Nanobody variants against a MoaD/ThiS family protein

The target is a MoaD/ThiS family protein from Micrococcales: MKRIDIVYGGQSYSVGGRELDDVLDEIMRGVTSGHHWMKVNDGEGMRRDAMLLITPGVQVAVIPIPGSADEPQDSSATSTT

The starting nanobody, numbered sequentially rather than by an antibody scheme: QVQLVESGGGLVQPGGSLRLSCVASGFTFDSSEGLYMGWFRQAPGKEREGLSLIATRRTDFTSYSDSVKGRFTISRDNAKNTVYLQMNSLKPEDTAVYYCVAYILARGGIYSYWGQGTQVTVSS

Structure prediction before any mutation:
């Protein structure tokens, strides 16, 4: 399961089951549209919806959380092709 | 390292058209580091305003502000590492410095890089 953490207004939120590109695209649409409400989960011990307002000046951090089994290990790295 | 160079600004009459270009160097549009490119503008005494964004390694994302939707068109040519803004039906309120921006994934974050800007003046 893919999780992306969203830091907004000093608080940590999350979205699940979404690709990073989809989340970034949604934020970028808010930057050009002037306002957009993005649905996230606030993570307070229960699944609860929160709506974050995205504007051109919003301060938001987007932190993708990779699964440990999903990344291949490059233990024999050589020159790049 | 990352450099963006705008061109194509100038003086134009109301109702006219201009095409801005932004040539990027220090990364390629197809790289895993390139995320979005686009255009902002800033008129005297006003805040910098987002106009249009386009994904640089995908074909399925463009966005426009309401103020320019239907009049401006963003496009890109990955072979030339260039993004374009076609501006039609220009109005005096479009007078501003136009900036190219790139959003790039680098060292623990997404960073924005900006060109020097090109002046567009719409006046009769």

All structures and outcomes here are computed, not measured, with each effect judged by comparing the scores of predicted interfaces.

1. Q: What does Arg57Ala + Arg58Leu + Tyr103Gly, spanning CDR2 and CDR3, do to the starting design, the first parent? A: The variant ranks lower and is dropped. In the parent, Arg58 forms salt bridges with target Asp21 and Asp25, Tyr103 rests against target Met28, and Arg57 has no stable partner. The variant cannot be placed reliably on the target. Losing the charge pairing or the ring could be responsible, but this step cannot separate the edits.

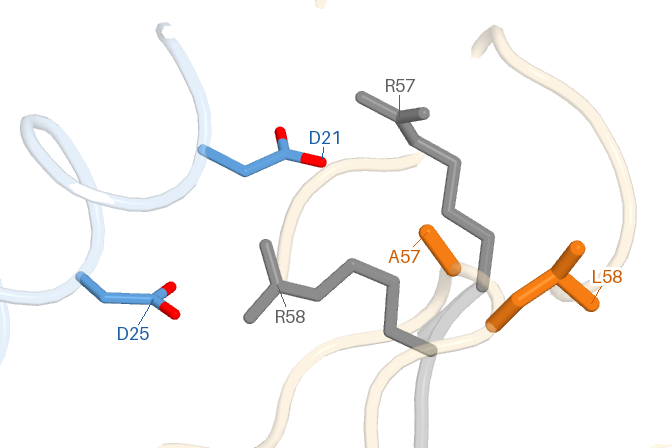
Arg58Leu and Arg57Ala overlaid on the parent's pose, with old side chains in gray, new ones in orange, and target Asp21 and Asp25 in blue. The close-ups each come from a single predicted structure, whose polar contacts are dashed; the text counts only contacts that most of the models share.

2. Q: How does Phe61Tyr in CDR2 fare? A: It is predicted to be deleterious, so Phe61 stays. That ring lies along a target helix, against Asp25, Met28 and Arg29. Tyrosine adds only a hydroxyl, which may be hard to accommodate there, although the variant's pose is too uncertain to show this.

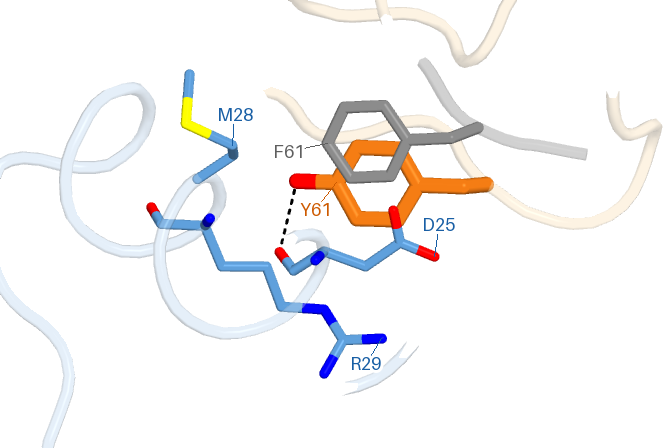
Phe61Tyr beside target Asp25, Met28 and Arg29.

3. Q: What happens with Tyr103Leu in CDR3? A: The edit is expected to hurt and is not kept. Tyr103 contacts target Met28, whereas leucine yields no dependable model of the complex. Aromatic rings often pair well with methionine, and a smaller aliphatic group may be a poor substitute.

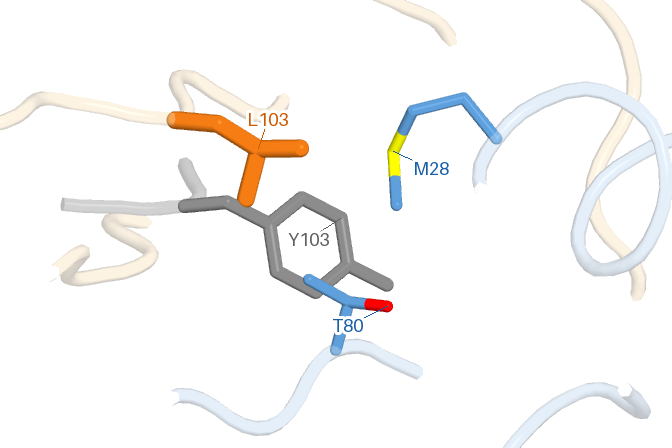
Tyr103Leu with target Met28 and Thr80.

4. Q: How does Gly34Tyr in CDR1 compare with the parent? A: It is superior by the score and becomes the new parent. Glycine makes no consistent contact, while tyrosine reaches Leu20 and Leu24 on the target helix. Binder Tyr103 also gains target Val31, and binder Ile110 gains target Met28. The ring probably helps by covering hydrophobic surface that glycine leaves open.

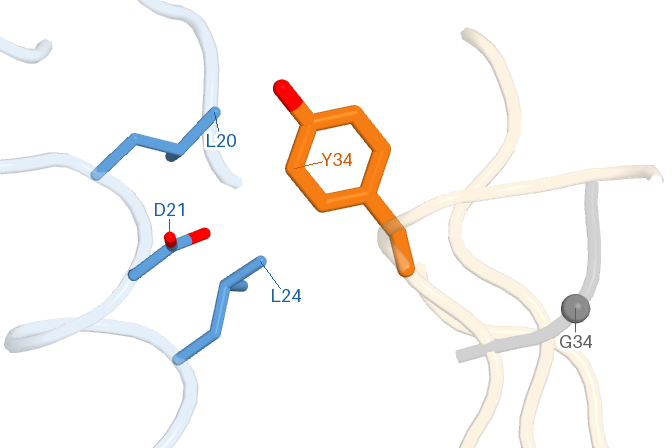
Gly34Tyr near target Leu20, Asp21 and Leu24, with the old binder overlaid on the new pose.

5. Q: What follows from Tyr36Phe in CDR1? A: Predicted binding is much weaker, and the parent stands. Tyr36 sits against target Leu24 and Met28 and hydrogen-bonds to target Asp25. Phenylalanine keeps the ring but gives no reliable pose. Since only the hydroxyl is removed, its bond to the aspartate appears important.

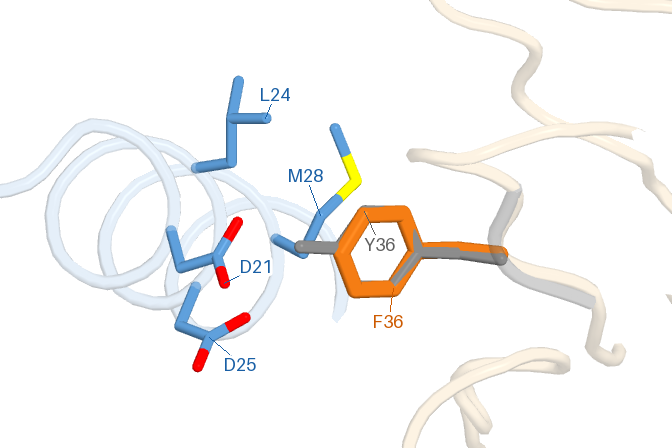
Tyr36Phe with target Asp21, Leu24, Asp25 and Met28.

6. Q: What does Tyr103Leu do now that the parent carries Tyr34? A: It ranks far lower and is discarded. In this parent the CDR3 tyrosine touches both Met28 and Val31 of the target, and with leucine the binder's placement is again uncertain. Leucine may lack the reach and flat face needed to span the pair.

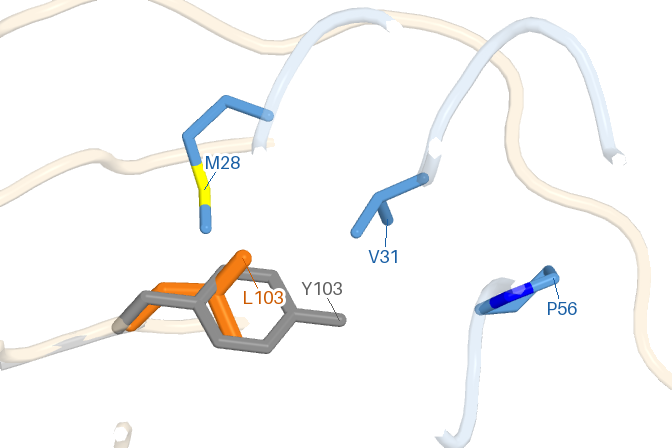
Tyr103Leu overlaid on the parent's pose, near target Met28, Val31 and Pro56.

7. Q: Where does Tyr36Lys in CDR1 rank? A: It is far inferior by the score, so Tyr36 remains. Lysine could in principle pair with target Asp25, the tyrosine's hydrogen-bond partner, but no trustworthy pose emerges. A flexible, charged chain seems unable to replace a ring that covers target Leu24 and Met28 while holding a hydroxyl in position.

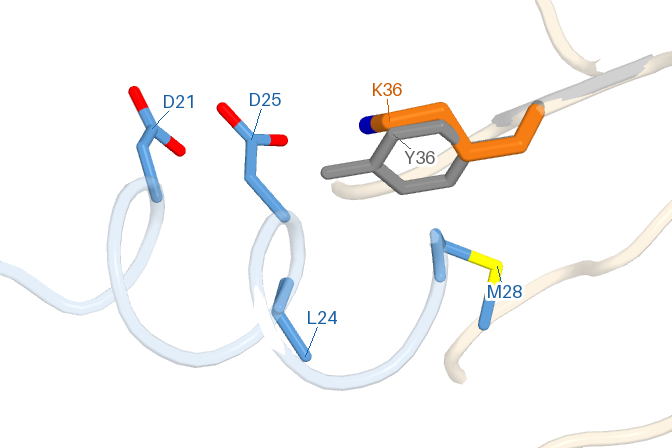
Tyr36Lys overlaid on the parent's pose, near target Asp21, Leu24, Asp25 and Met28.

8. Q: What is the effect of Thr62Glu in CDR2? A: It is predicted to be neutral and is not carried forward. The backbone of Thr62 hydrogen-bonds to target Arg29, while glutamate has no lasting contact. Elsewhere a backbone bond appears between binder Ile110 and target Val60, so the loss and gain may offset each other.

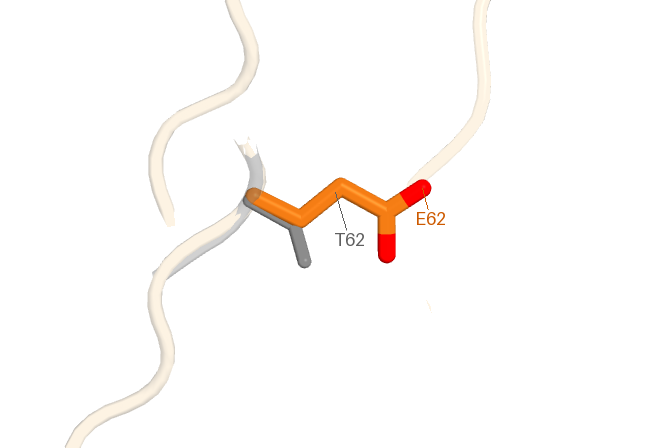
Thr62Glu, with no target residue close enough to draw.

9. Q: How does the design respond to Leu105Tyr in CDR3? A: Predicted binding is much stronger, making this the new parent. Leucine touches only target Leu24. Tyrosine keeps that contact, adds target Leu20 and Val62, and hydrogen-bonds to the Val62 backbone. Bridging the target's helix and strand apparently outweighs a loss elsewhere, as binder Arg58 gives up its packing and salt bridge with target Asp21.

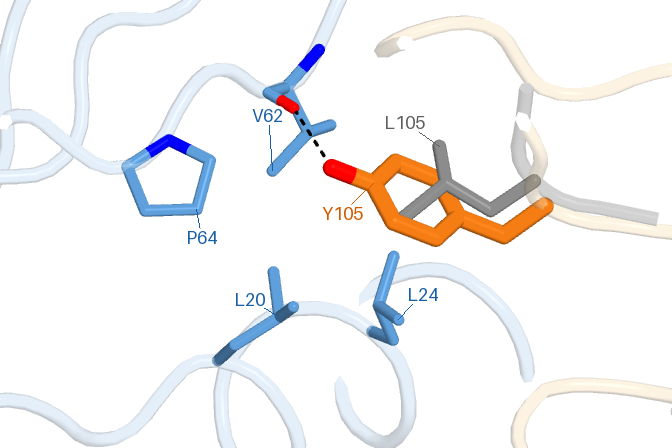
Leu105Tyr among target Leu20, Leu24, Val62 and Pro64.

10. Q: What does Tyr36Phe do with Tyr105 in the parent? A: It ranks lower and is set aside. This time the complex can be modelled: phenylalanine retains target Met28 but loses target Leu24 and the hydrogen bond to Asp25. Binder Arg58 regains contact with target Asp21, evidently without making up the difference. The hydroxyl again appears to matter.

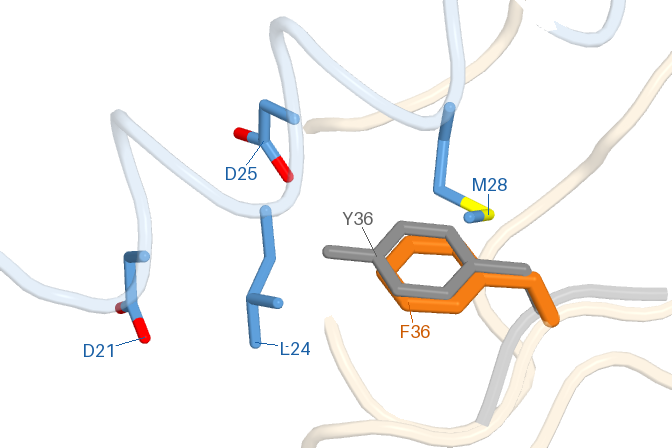
Tyr36Phe beside target Asp21, Leu24, Asp25 and Met28.

11. Q: What comes of Gly109Leu in CDR3? A: The variant ranks about level with the parent, which is retained. Glycine only grazes target Val60, whereas leucine lies against Ala61 on the target strand. An added contact need not improve a design, and this one may bury too little surface to count.

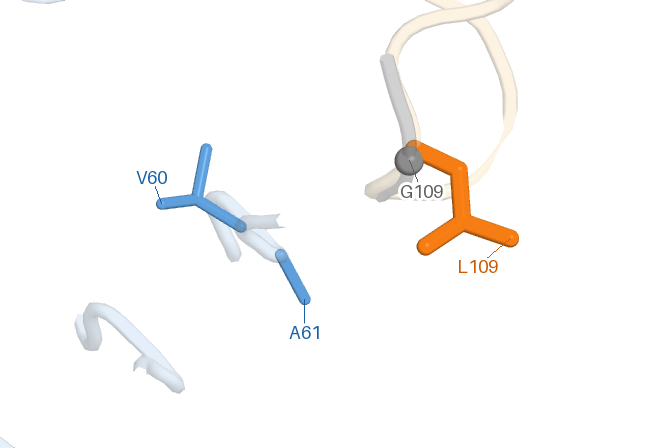
Gly109Leu next to target Val60 and Ala61.

12. Q: How does Tyr105Gly in CDR3 fare? A: It is predicted to be strongly deleterious, so Tyr105 stays. Glycine loses the contacts with target Leu20, Leu24 and Val62, including the hydrogen bond. Binder Arg58 returns to target Asp21, but the backbone bond between binder Gly108 and target Val62 disappears. This suggests that the side chain at 105 also helps hold its loop against the strand.

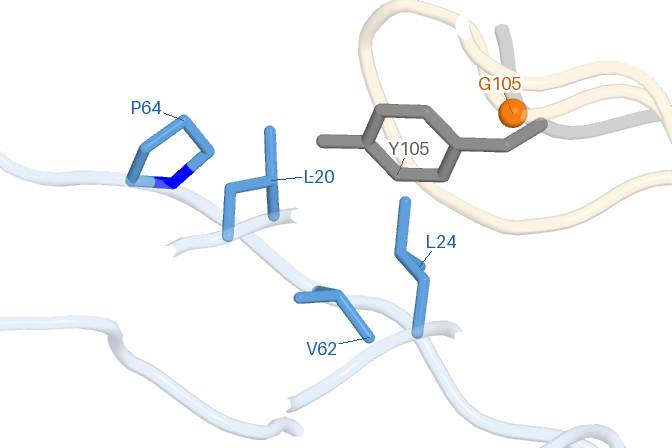
Tyr105Gly with target Leu20, Leu24, Val62 and Pro64.

13. Q: What is the result of Thr59Ser + Arg107Gly + Gly109Leu, across CDR2 and CDR3? A: Predicted binding is essentially unchanged, and the parent is kept. Binder positions 59 and 107 have no persistent target contact before or after. Leu109 again meets target Ala61, while binder Ile110 loses target Ile27. These changes seem either minor or mutually cancelling.

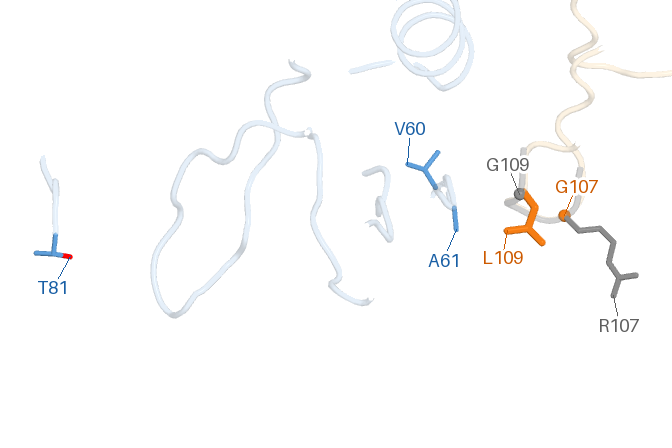
Gly109Leu and Arg107Gly with target Val60, Ala61 and Thr81.

14. Q: Where does Tyr103Asn in CDR3 leave the design? A: It ranks far lower and is rejected. In this parent, Tyr103 contacts target Met28 and Val31 and hydrogen-bonds to the backbone of target Pro56. Asparagine keeps only Met28. Although it can form hydrogen bonds, it is probably too short to reach the same partners, which fits the results for leucine.

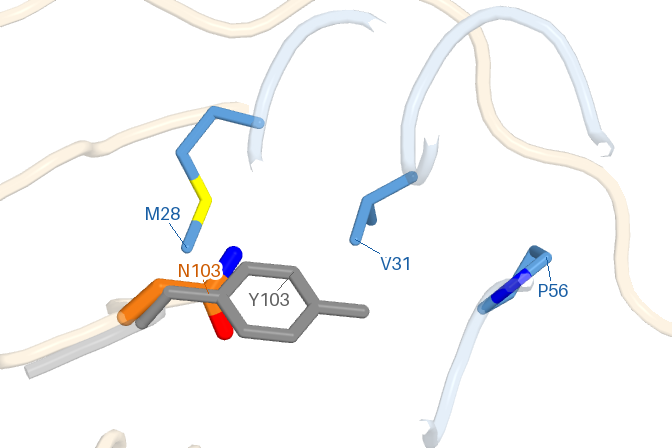
Tyr103Asn near target Met28, Val31 and Pro56.

15. Q: What happens with Tyr34Ile + Leu53Gln + Gly109Phe, one edit in each CDR? A: The combination is expected to hurt and is not adopted. Ile34 loses the tyrosine's contacts with target Leu20, Asp21 and Leu24. Gln53 keeps target Met28 but loses Val31, and Phe109 trades a glancing touch on target Val60 for packing against Ala61. Elsewhere, binder Tyr103 and Ile110 lose target Val31 and Met28 respectively, while binder Tyr36 and Arg58 gain contacts with target Asp25 and Asp21. Reduced hydrophobic coverage is a plausible cause, but no single edit can be blamed.

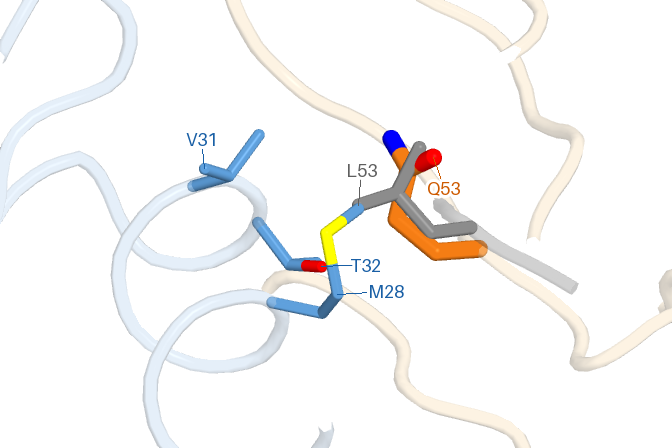
Leu53Gln beside target Met28, Val31 and Thr32.

16. Q: How does Arg58Tyr + Gly108Tyr + Gly109Leu, in CDR2 and CDR3, compare? A: It ranks higher and becomes the parent. Tyr108 keeps the backbone bond to target Val62 and adds packing along Val62, Ile63 and Pro64, while Leu109 meets target Ala61. Tyr58 gives up arginine's salt bridge to target Asp25 and only brushes Asp21, but binder Thr59 now contacts both aspartates and hydrogen-bonds to Asp25. Gly109Leu alone is neutral in step 11, so the gain probably involves one or both tyrosines, whose effects cannot be separated.

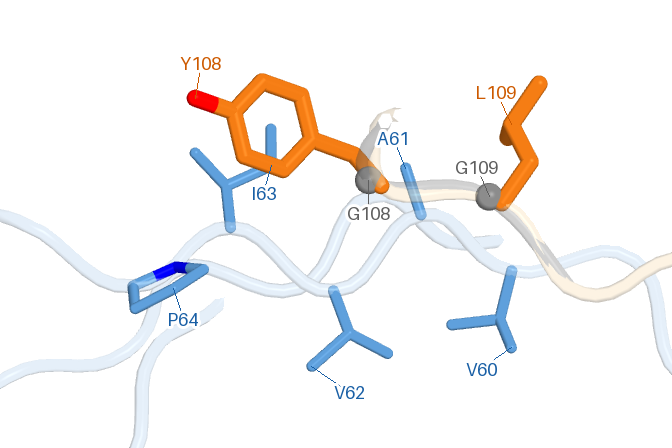
Gly108Tyr and Gly109Leu along target Val60, Ala61, Val62, Ile63 and Pro64.

17. Q: What does Tyr105Leu in CDR3 do to this parent? A: The variant is far inferior by the score, and Tyr105 is retained. Leucine holds target Leu24 but loses Leu20, Val62 and the bond to the Val62 backbone. A new hydrogen bond from binder Tyr34 to target Asp21 does not appear to compensate. As in step 9, tyrosine's reach from helix to strand is the likely advantage.

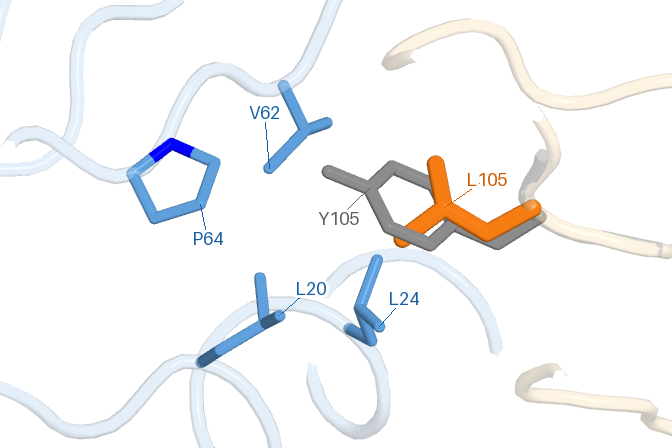
Tyr105Leu among target Leu20, Leu24, Val62 and Pro64.

The best design overall comes from step 16 and carries Gly34Tyr + Arg58Tyr + Leu105Tyr + Gly108Tyr + Gly109Leu. It ranks far higher than the start, and its interface is predicted with confidence.

Its sequence: QVQLVESGGGLVQPGGSLRLSCVASGFTFDSSEYLYMGWFRQAPGKEREGLSLIATRYTDFTSYSDSVKGRFTISRDNAKNTVYLQMNSLKPEDTAVYYCVAYIYARYLIYSYWGQGTQVTVSS

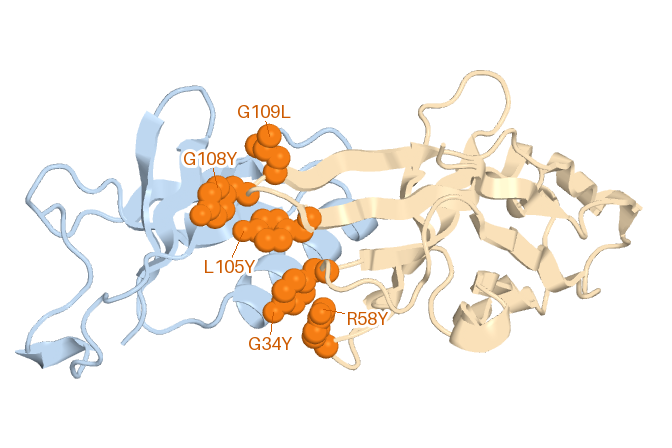
The whole final complex, with the target in pale blue, the binder in pale orange, and side chains that differ from the start as orange spheres.

Against this target, the predictions favor a binder that covers the hydrophobic helix face formed by Leu20, Leu24, Met28 and Val31 and extends onto the strand around Val62. The best-supported binder positions are 36, 103 and 105. Each favors tyrosine, which combines ring packing with a hydrogen bond, to target Asp25, the Pro56 backbone and the Val62 backbone respectively. Tyrosine is also favored over glycine at binder position 34, and phenylalanine over tyrosine at 61.

Binder Tyr108 extends the modelled contact along the strand, though it is supported only as part of a combination. Binder Phe40, Leu53 and Ile110 add hydrophobic packing, and Thr59 and Ser63 hydrogen-bond to target Asp25 and Thr32, but none of these is edited alone. The single edits at binder positions 62 and 109 make little difference, and the best design does without the salt bridges of Arg58. The predictions argue against shrinking the side chain at binder position 103 or 105, removing the hydroxyl or introducing lysine at 36, and adding a hydroxyl at 61.